Q: What is the target, and what is the starting binder? The two sequences are these, each numbered sequentially along its own chain.
Target: MPKAEVEFEYSISNDSEGAEFEVIVHNPTDKIAFFMEFILSDKVSGEPVLPVFWNDNYISLLPGETRILKGTAKDNRAEQMEILMQGYNLDN
Starting nanobody: EVKLVESGGGLVQPGGSLRLSCAASGSLSGFTIVGWYRQTPGKQRDLVADINDRGTKGYGDSVKGRFTISRDNTKNTVYLQMNSLKPEDTAVYYCYGIDSSRRIYWGQGTQVTVSS

The predicted pose of the binder on its target:
């Protein structure tokens, strides 16, 4: 399957109720990017942060497509969090 | 021991811009993530922005759209371009990095003051 190099960036905010985050993801390639999963991770421990709710995940992007995903987590330590992306045919 | 050294802080008017630099004494490739936190007196450090070893950028919500993080591996330097500065951006800005052994490194900080 052809490999697609997808770009994304994110922002995170938090309060006493938890963390909110937004991902902007763009496929600049001429290939379809299939089944991308976005994962909230603790950047110090390397462990996934759970539970997490995404308004959309496991998405595919057509060539040139941009999409915005949003999510929340009960863990409110936004300063320790990062978002990682895995996908079926990603190439970095 | 790896050291991180910030520069570029100073006094600027609201609406102005500054560019912070963070130079590593070793190679940036030794860090899985590098970036900036900021701290005002009496408060915890807040995430400003960071960039991981794949180039993925993360921002605190309060600076999204105004600040841009980047890095130059040939100069072993991470940059923070700060635009549309507001008085609430006044803080000490600390460079940080996390290496592959999950060890955290901090710079000594550079003061940014946004005041008319």
């Amino acid at each position: 399957m052809p490999k697609a190099e997808v770009e994304f960036e994110y922002s995170i905010s938090n309060d006493s109720e938890g963390a909110e985050f937004e991902v902007i993801v763009h496929n600049p390639t001429d290939k379809i990017a299939f089944f991308m999963e976005f994962i909230l991770s603790d950047k110090v421990s390397g462990e996934p942060v759970l539970p997490v709710f995404w308004n959309d995940n496991y998405i595919s992007l057509l060539p040139g497509e941009t999409r915005i995903l949003k999510g929340t987590a009960k863990d409110n330590r936004a300063e320790q969090m990062e978002i990682l992306m895995q996908g079926y045919n990603l190439d970095n | 021991e790896v050291k991180l050294v910030e520069s570029g802080g100073g006094l600027v008017q609201p609406g102005g811009s500054l560019r912070l630099s963070c130079a590593a004494s070793g190679s940036l490739s030794g860090f899985t993530i590098v970036g900036w936190y900021r701290q005002t007196p009496g408060k915890q450090r807040d995430l400003v922005a960071d960039i991981n070893d794949r180039g993925t950028k993360g921002y605190g919500d309060s600076v999204k759209g105004r600040f841009t993080i980047s890095r130059d591996n040939t100069k072993n330097t991470v940059y923070l371009q700060m635009n549309s500065l507001k008085p609430e951006d006044t803080a000490v800005y600390y460079c940080y990095g996390i290496d592959s052994s999950r060890r955290i490194y901090w710079g000594q900080g550079t003061q940014v003051t946004v005041s008319s």

A: The target is an Ig-fold domain of a Bacteroidales exo-beta-D-glucosaminidase, an enzyme class that trims glucosamine from chitosan chains. The binder is a nanobody, a single antibody domain. All structures here are computed, and every verdict is a predicted change in binding, not a measured one.

Q: Which part of the target does the nanobody face?

A: A strand from target Phe8 to Ser13, a loop around target Lys43 and Val44, and a stretch from target Ala78 to Leu84 that includes Glu79 and Glu82. In the starting model, binder Lys57, Tyr59 and Asp61 pair backbone to backbone with the target strand, while binder Asp50 forms a salt bridge with target Lys43.

Q: The starting design is the current lead. The first variant combines p.Lys57Thr in CDR2 with p.Tyr96Gly in CDR3. Lys57 has a backbone pairing with target Tyr10, and Tyr96 hydrogen-bonds to target Lys43. Is the pair a neutral change as far as binding goes?

A: No, it's predicted to be strongly detrimental, so the lead stands. The model finds no trustworthy pose for the variant, so there are no new contacts to read, and the two substitutions can't be separated.

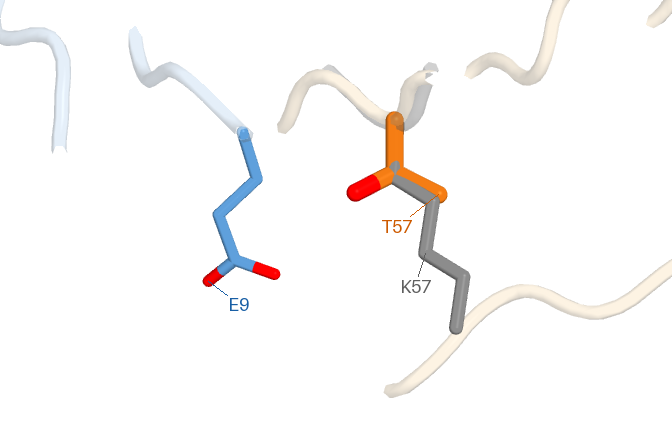
Binder p.Lys57Thr near target Glu9, laid onto the earlier design's pose, with the old side chain gray, the new one orange and target residues blue. Here and below, any dashes link polar atoms that lie close in one sampled model; only those that persist from model to model count as bonds in the text.

Q: Next is p.Ile98Asp in CDR3. Ile98 rests against target Lys43. Does this variant bind the target more tightly than the current lead does?

A: No, far less tightly, by prediction, and it is dropped. No reliable pose emerges. Asp could in principle attract Lys43, so the likelier cost is the loss of Ile98's greasy bulk.

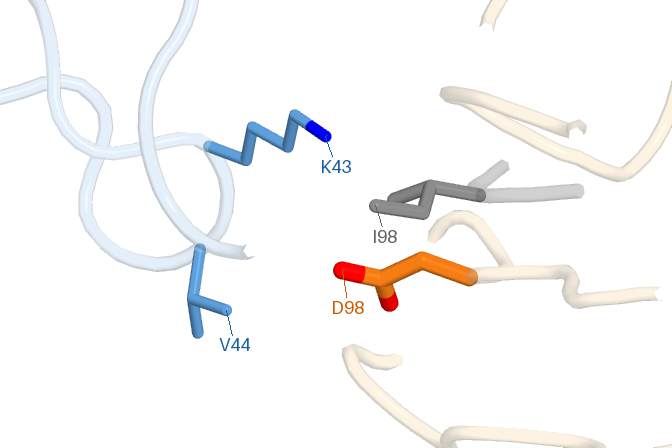
Binder p.Ile98Asp beside target Lys43 and Val44.

Q: Now p.Lys57Asp together with p.Arg102Ile. Lys57 still pairs with the backbone of target Tyr10; Arg102, in CDR3, hydrogen-bonds to the backbone of target Ser45 and lies against Ser45 and Gly46. If both were adopted, would they be worth keeping for binding purposes?

A: No, predicted binding declines steeply, and the lead is unchanged. Again the modelled pose can't be relied on. Both variants that alter Lys57 fare badly, but each carries a second substitution, so the blame stays open.

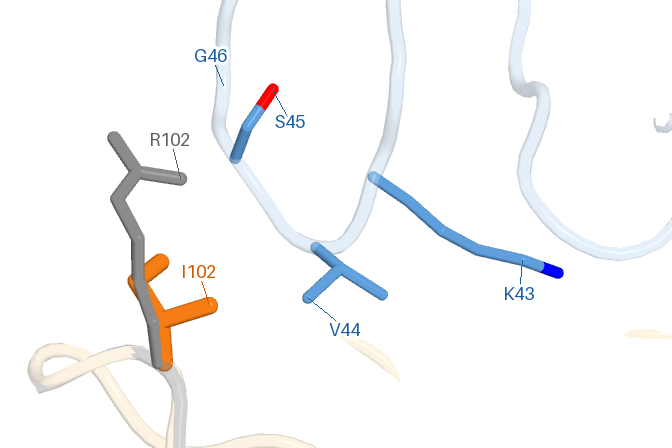
Binder p.Arg102Ile near target Lys43, Val44, Ser45 and Gly46, laid onto the earlier design's pose.

Q: Rate p.Ile104Arg as positive, negative, or null for affinity. Ile104, in CDR3, packs against target Val44.

A: Positive, most likely, by a plain margin, so Arg104 joins the current lead. The new side chain still packs against Val44. That contact alone doesn't explain the gain; a positive charge near the target's acidic Glu79 may help.

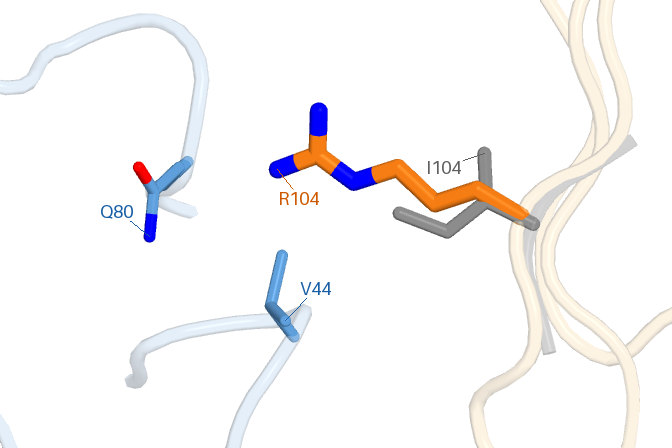
Binder p.Ile104Arg with target Val44 and Gln80.

Q: With Arg104 in place, p.Arg102Lys follows. In this lead Arg102 hydrogen-bonds to the backbone of target Lys43 and packs on Ser45. Would the variant bind the target better or worse?

A: Worse than the lead, according to the prediction, so Arg102 stays. Lys102 only packs against target Val44. The likely cost is the hydrogen bond to the Lys43 backbone, which the model no longer shows.

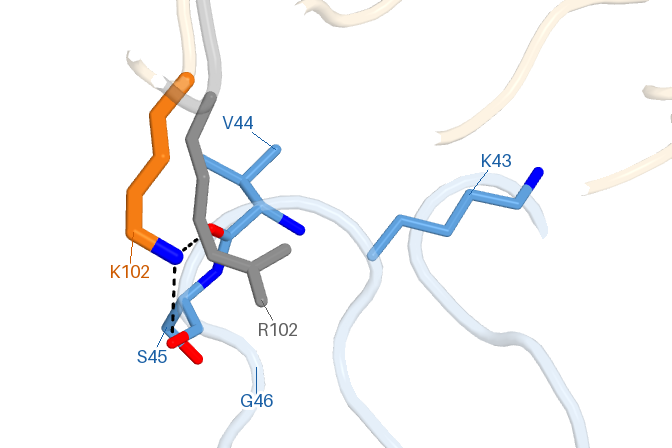
Binder p.Arg102Lys around target Lys43, Val44, Ser45 and Gly46.

Q: p.Gly58Leu in CDR2 comes with p.Arg104Gln. Gly58 just grazes target Tyr10, and Arg104 packs against target Val44. Is this a neutral change for binding?

A: No, it's predicted to be severely detrimental, and neither substitution is kept. Leu58 does pack on target Tyr10 and Ser11, but Gln104 scarcely meets Val44. Elsewhere, Tyr37 loses its hydrogen bond to target Lys43, and Tyr59 and Asp61 lose backbone pairing with Ile12. Added bulk at 58 may disturb that pairing, though Gln104 could share the blame.

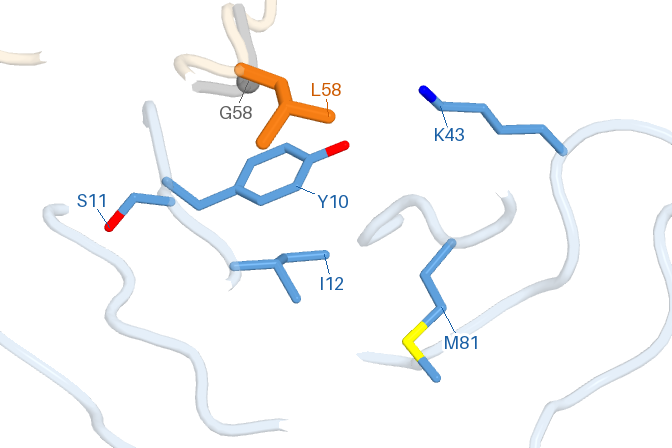
Binder p.Gly58Leu among target Tyr10, Ser11, Ile12, Lys43 and Met81.

Q: Does the p.Tyr59Leu variant bind more tightly than the current lead? Tyr59, in CDR2, pairs through its backbone with target Tyr10 and Ile12.

A: No, less tightly, the model predicts, so Tyr59 remains. The backbone pairing survives and Arg102 gains packing on target Val44, but Lys64 loses its packing on target Ser11. Since the pairing is intact, the missing aromatic ring is a reasonable suspect.

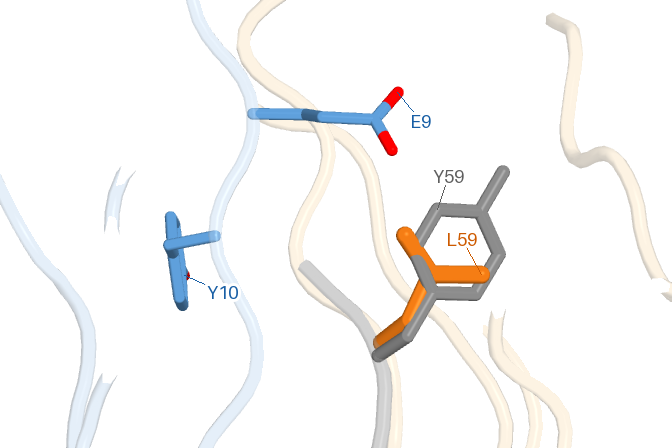
Binder p.Tyr59Leu beside target Glu9 and Tyr10.

Q: p.Thr32Arg is in CDR1, where Thr32 has no steady contact with the target. If it were adopted, would it be worth keeping?

A: Yes, predicted binding plainly improves, and Arg32 enters the lead. It forms a salt bridge with target Glu82 and a hydrogen bond to the backbone of target Lys43. Opposite charges meeting at a previously idle position probably account for the gain.

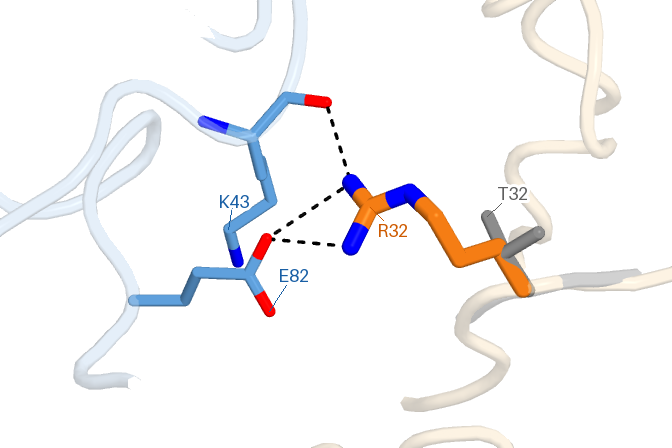
Binder p.Thr32Arg with target Lys43 and Glu82.

Q: The lead now carries Arg32 and Arg104. Rate p.Tyr59Phe as positive, negative, or null for affinity; Tyr59 still pairs with the backbone of target Tyr10 and Ile12.

A: Null, most likely, so the lead keeps Tyr59. Phe59 makes the same backbone pairing. Phe differs from Tyr only by lacking the hydroxyl, which therefore seems to matter little here.

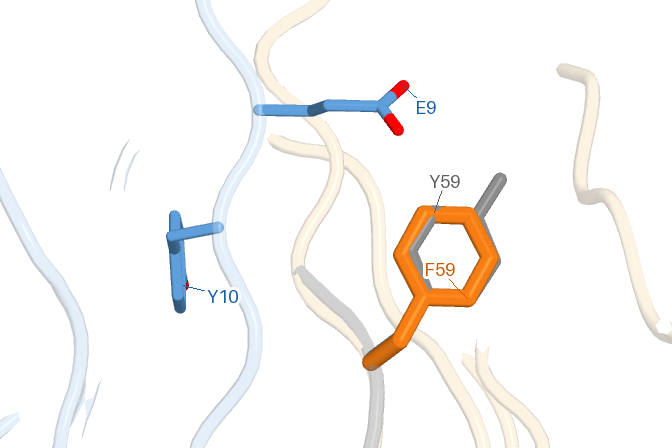
Binder p.Tyr59Phe beside target Glu9 and Tyr10.

Q: At Thr56 in CDR2, which packs on target Phe8 and Tyr10, the substitution is p.Thr56Tyr. Would this variant bind better or worse than the lead?

A: Much worse, by prediction, and Thr56 stays. Tyr56 reaches target Phe8, Leu84 and Met85 and hydrogen-bonds to the Met85 backbone, yet Asp61 loses its backbone pairing with target Ile12. The larger side chain probably shifts the fit along the strand.

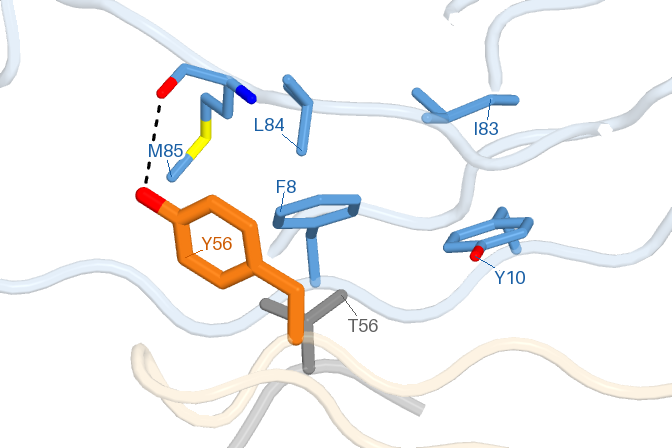
Binder p.Thr56Tyr among target Phe8, Tyr10, Ile83, Leu84 and Met85.

Q: Is the pair p.Gly58Val and p.Tyr59Arg neutral for binding? Gly58 only brushes target Tyr10, while Tyr59 pairs with the backbone of Tyr10 and Ile12.

A: No, the prediction is strongly detrimental, and both are discarded. Val58 packs on Tyr10, and Arg59 keeps the pairing and adds a salt bridge with target Glu9, but Arg104 loses its packing on target Val44. The new salt bridge evidently doesn't compensate in the model; which substitution does the harm is unresolved.

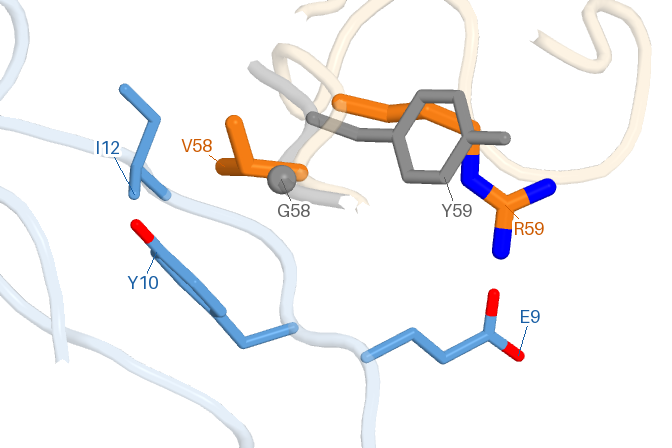
Binder p.Gly58Val and p.Tyr59Arg near target Glu9, Tyr10 and Ile12.

Q: Next, p.Asn52Trp joins p.Tyr59Thr, both in CDR2. Asn52 lightly touches target Glu82 and Leu84; Tyr59 has its backbone pairing with Tyr10 and Ile12. Does this variant bind more tightly than the lead?

A: No, far less tightly, as modelled, so the lead holds. There is no dependable pose to inspect. Losing the ring at 59 and adding bulk at 52 could each contribute.

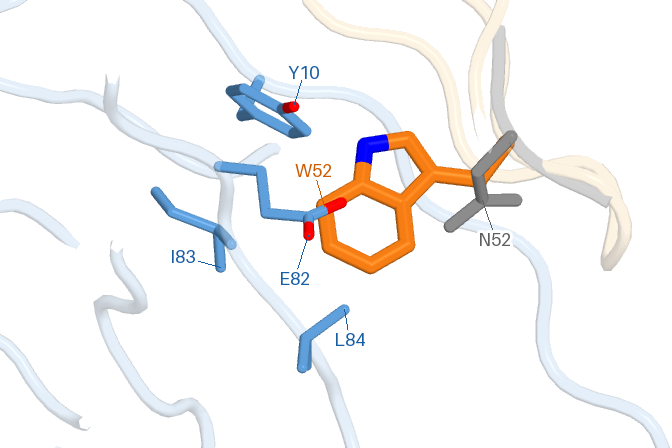
Binder p.Asn52Trp near target Tyr10, Glu82, Ile83 and Leu84, laid onto the earlier design's pose.

Q: If p.Asp50Glu were adopted, would it be worth keeping? Asp50, in CDR2, forms a salt bridge with target Lys43.

A: Not especially; predicted binding barely changes, and Asp50 is retained. Glu50 preserves the salt bridge and adds a hydrogen bond to target Tyr10. Keeping the negative charge likely keeps most of the value.

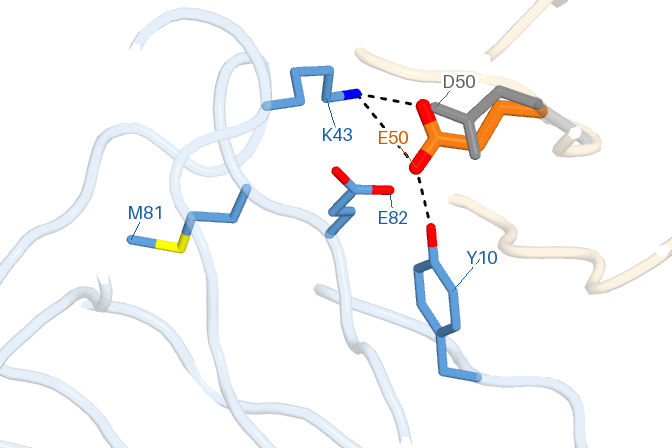
Binder p.Asp50Glu with target Tyr10, Lys43, Met81 and Glu82.

Q: Rate p.Ile33Glu as positive, negative, or null for affinity. Ile33, in CDR1, packs on target Lys43.

A: Negative, most likely, so Ile33 stays. Glu33 gains a salt bridge with Lys43 but sits near target Glu82, a like charge. Asp50 and Arg102 pick up contacts with target Tyr10 and Gly46, while Arg32 loses its hydrogen bond to the Lys43 backbone. Repulsion from Glu82 is a plausible cause.

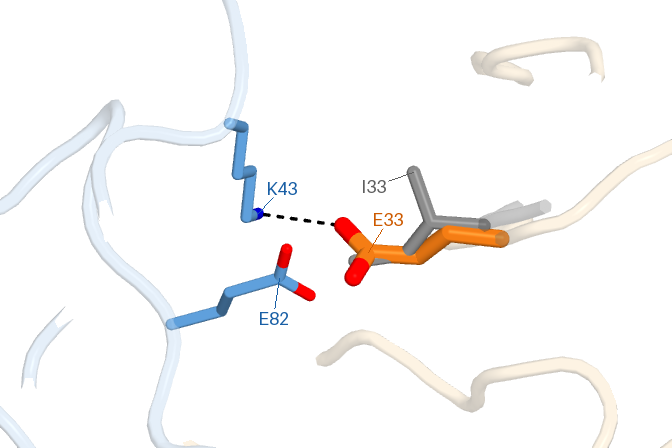
Binder p.Ile33Glu between target Lys43 and Glu82.

Q: p.Gly58Asp is tried alone, with Gly58 still just grazing target Tyr10. Would it bind better or worse than the lead?

A: Far worse, by prediction, and Gly58 remains. The modelled pose is too uncertain to yield contacts. Gly is the smallest residue, so there may simply be little room for a side chain here.

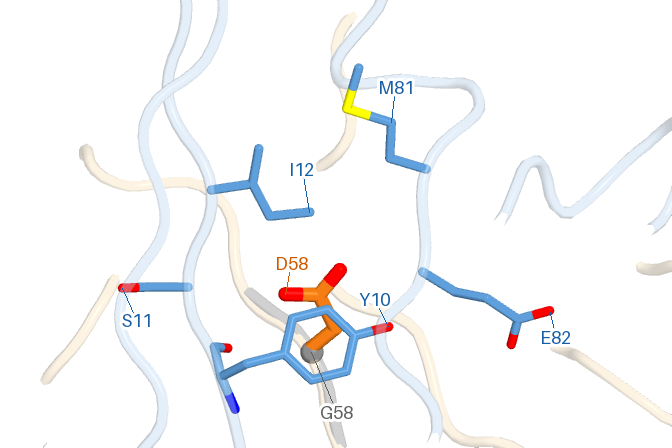
Binder p.Gly58Asp near target Tyr10, Ser11, Ile12, Met81 and Glu82, laid onto the earlier design's pose.

Q: In CDR3, p.Tyr96Asp is paired with p.Arg102Gly. Tyr96 hydrogen-bonds to target Lys43; Arg102 hydrogen-bonds to the backbone of target Val44 and packs on Val44 and Ser45. Is the pair neutral for binding?

A: No, it's predicted to be beneficial, plainly so, and both join the lead. Oddly, Asp96 has no steady target contact and Gly102 hardly meets Val44. Tyr37 loses its bond to the Glu79 backbone and Arg104 its packing on Val44, while Ile33 now packs on target Glu82 and Asp50 gains packing on Lys43 and a hydrogen bond to Tyr10. A smaller CDR3 may let neighbors settle closer, but the credit belongs to the pair.

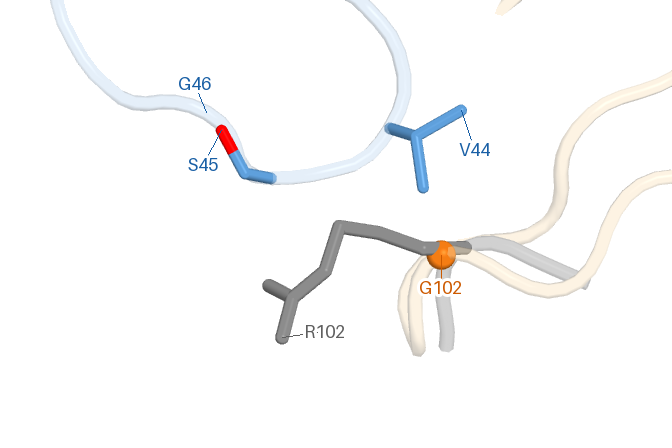
Binder p.Arg102Gly near target Val44, Ser45 and Gly46.

Q: p.Ile33Thr now comes with p.Arg104Gln. In this lead Ile33 packs on target Lys43 and Glu82; Arg104 hydrogen-bonds to Gln80 and the Glu79 backbone, despite lying near the like-charged Lys43. Does the variant bind more tightly?

A: No, less tightly, the model predicts, and both are rejected. Thr33 packs only on Lys43, and Gln104 just skims target Val44. Tyr37 regains its bond to the Glu79 backbone, but Asp50 loses packing on Lys43 and Tyr59 on Glu9. Lost hydrogen bonds at 104 and lost greasy contact at 33 may both count.

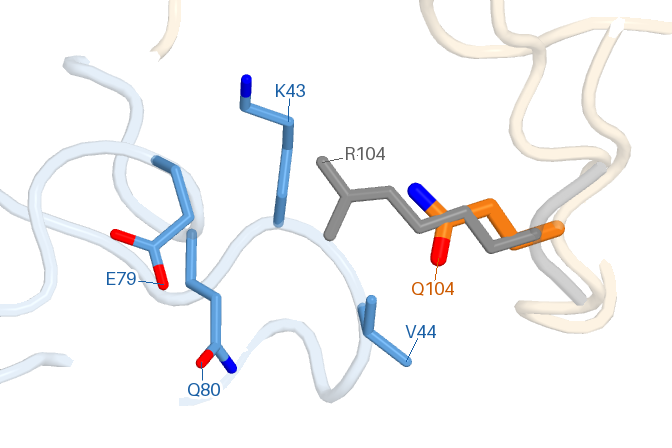
Binder p.Arg104Gln near target Lys43, Val44, Glu79 and Gln80.

Q: Which design is best overall?

A: The lead carrying p.Ile104Arg, p.Thr32Arg, p.Tyr96Asp and p.Arg102Gly. It is predicted to bind far better than the starting nanobody, through a confidently modelled interface.
Final design: EVKLVESGGGLVQPGGSLRLSCAASGSLSGFRIVGWYRQTPGKQRDLVADINDRGTKGYGDSVKGRFTISRDNTKNTVYLQMNSLKPEDTAVYYCDGIDSSGRRYWGQGTQVTVSS

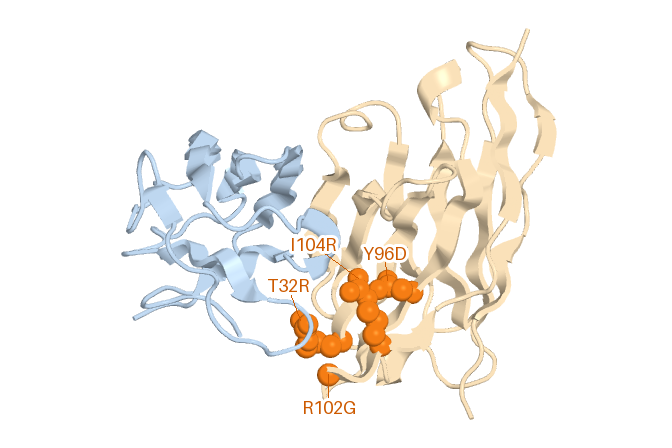
The whole final complex, with the target pale blue, the binder pale orange and the side chains that differ from the start as orange spheres.

Q: What, then, does this target want from a binder?

A: The predictions favor a backbone pairing with the target strand at Tyr10 and Ile12, supported by an aromatic residue at binder 59, a small Thr at 56 and a bare Gly at 58. Around target Lys43 they favor an acid at 50 and greasy side chains at 33 and 98. Arg at 32 suits target Glu82, and Arg at 104 suits the Glu79 and Gln80 edge, though both losses with Gln104 involve a second substitution. Keeping Lys57 looks prudent, but it is never tested alone. Asp96 with Gly102 is favored only as a pair. What to avoid is bulk at 56, any side chain at 58, and an acid at 33, close to Glu82. A new contact is not enough if it disturbs the strand pairing.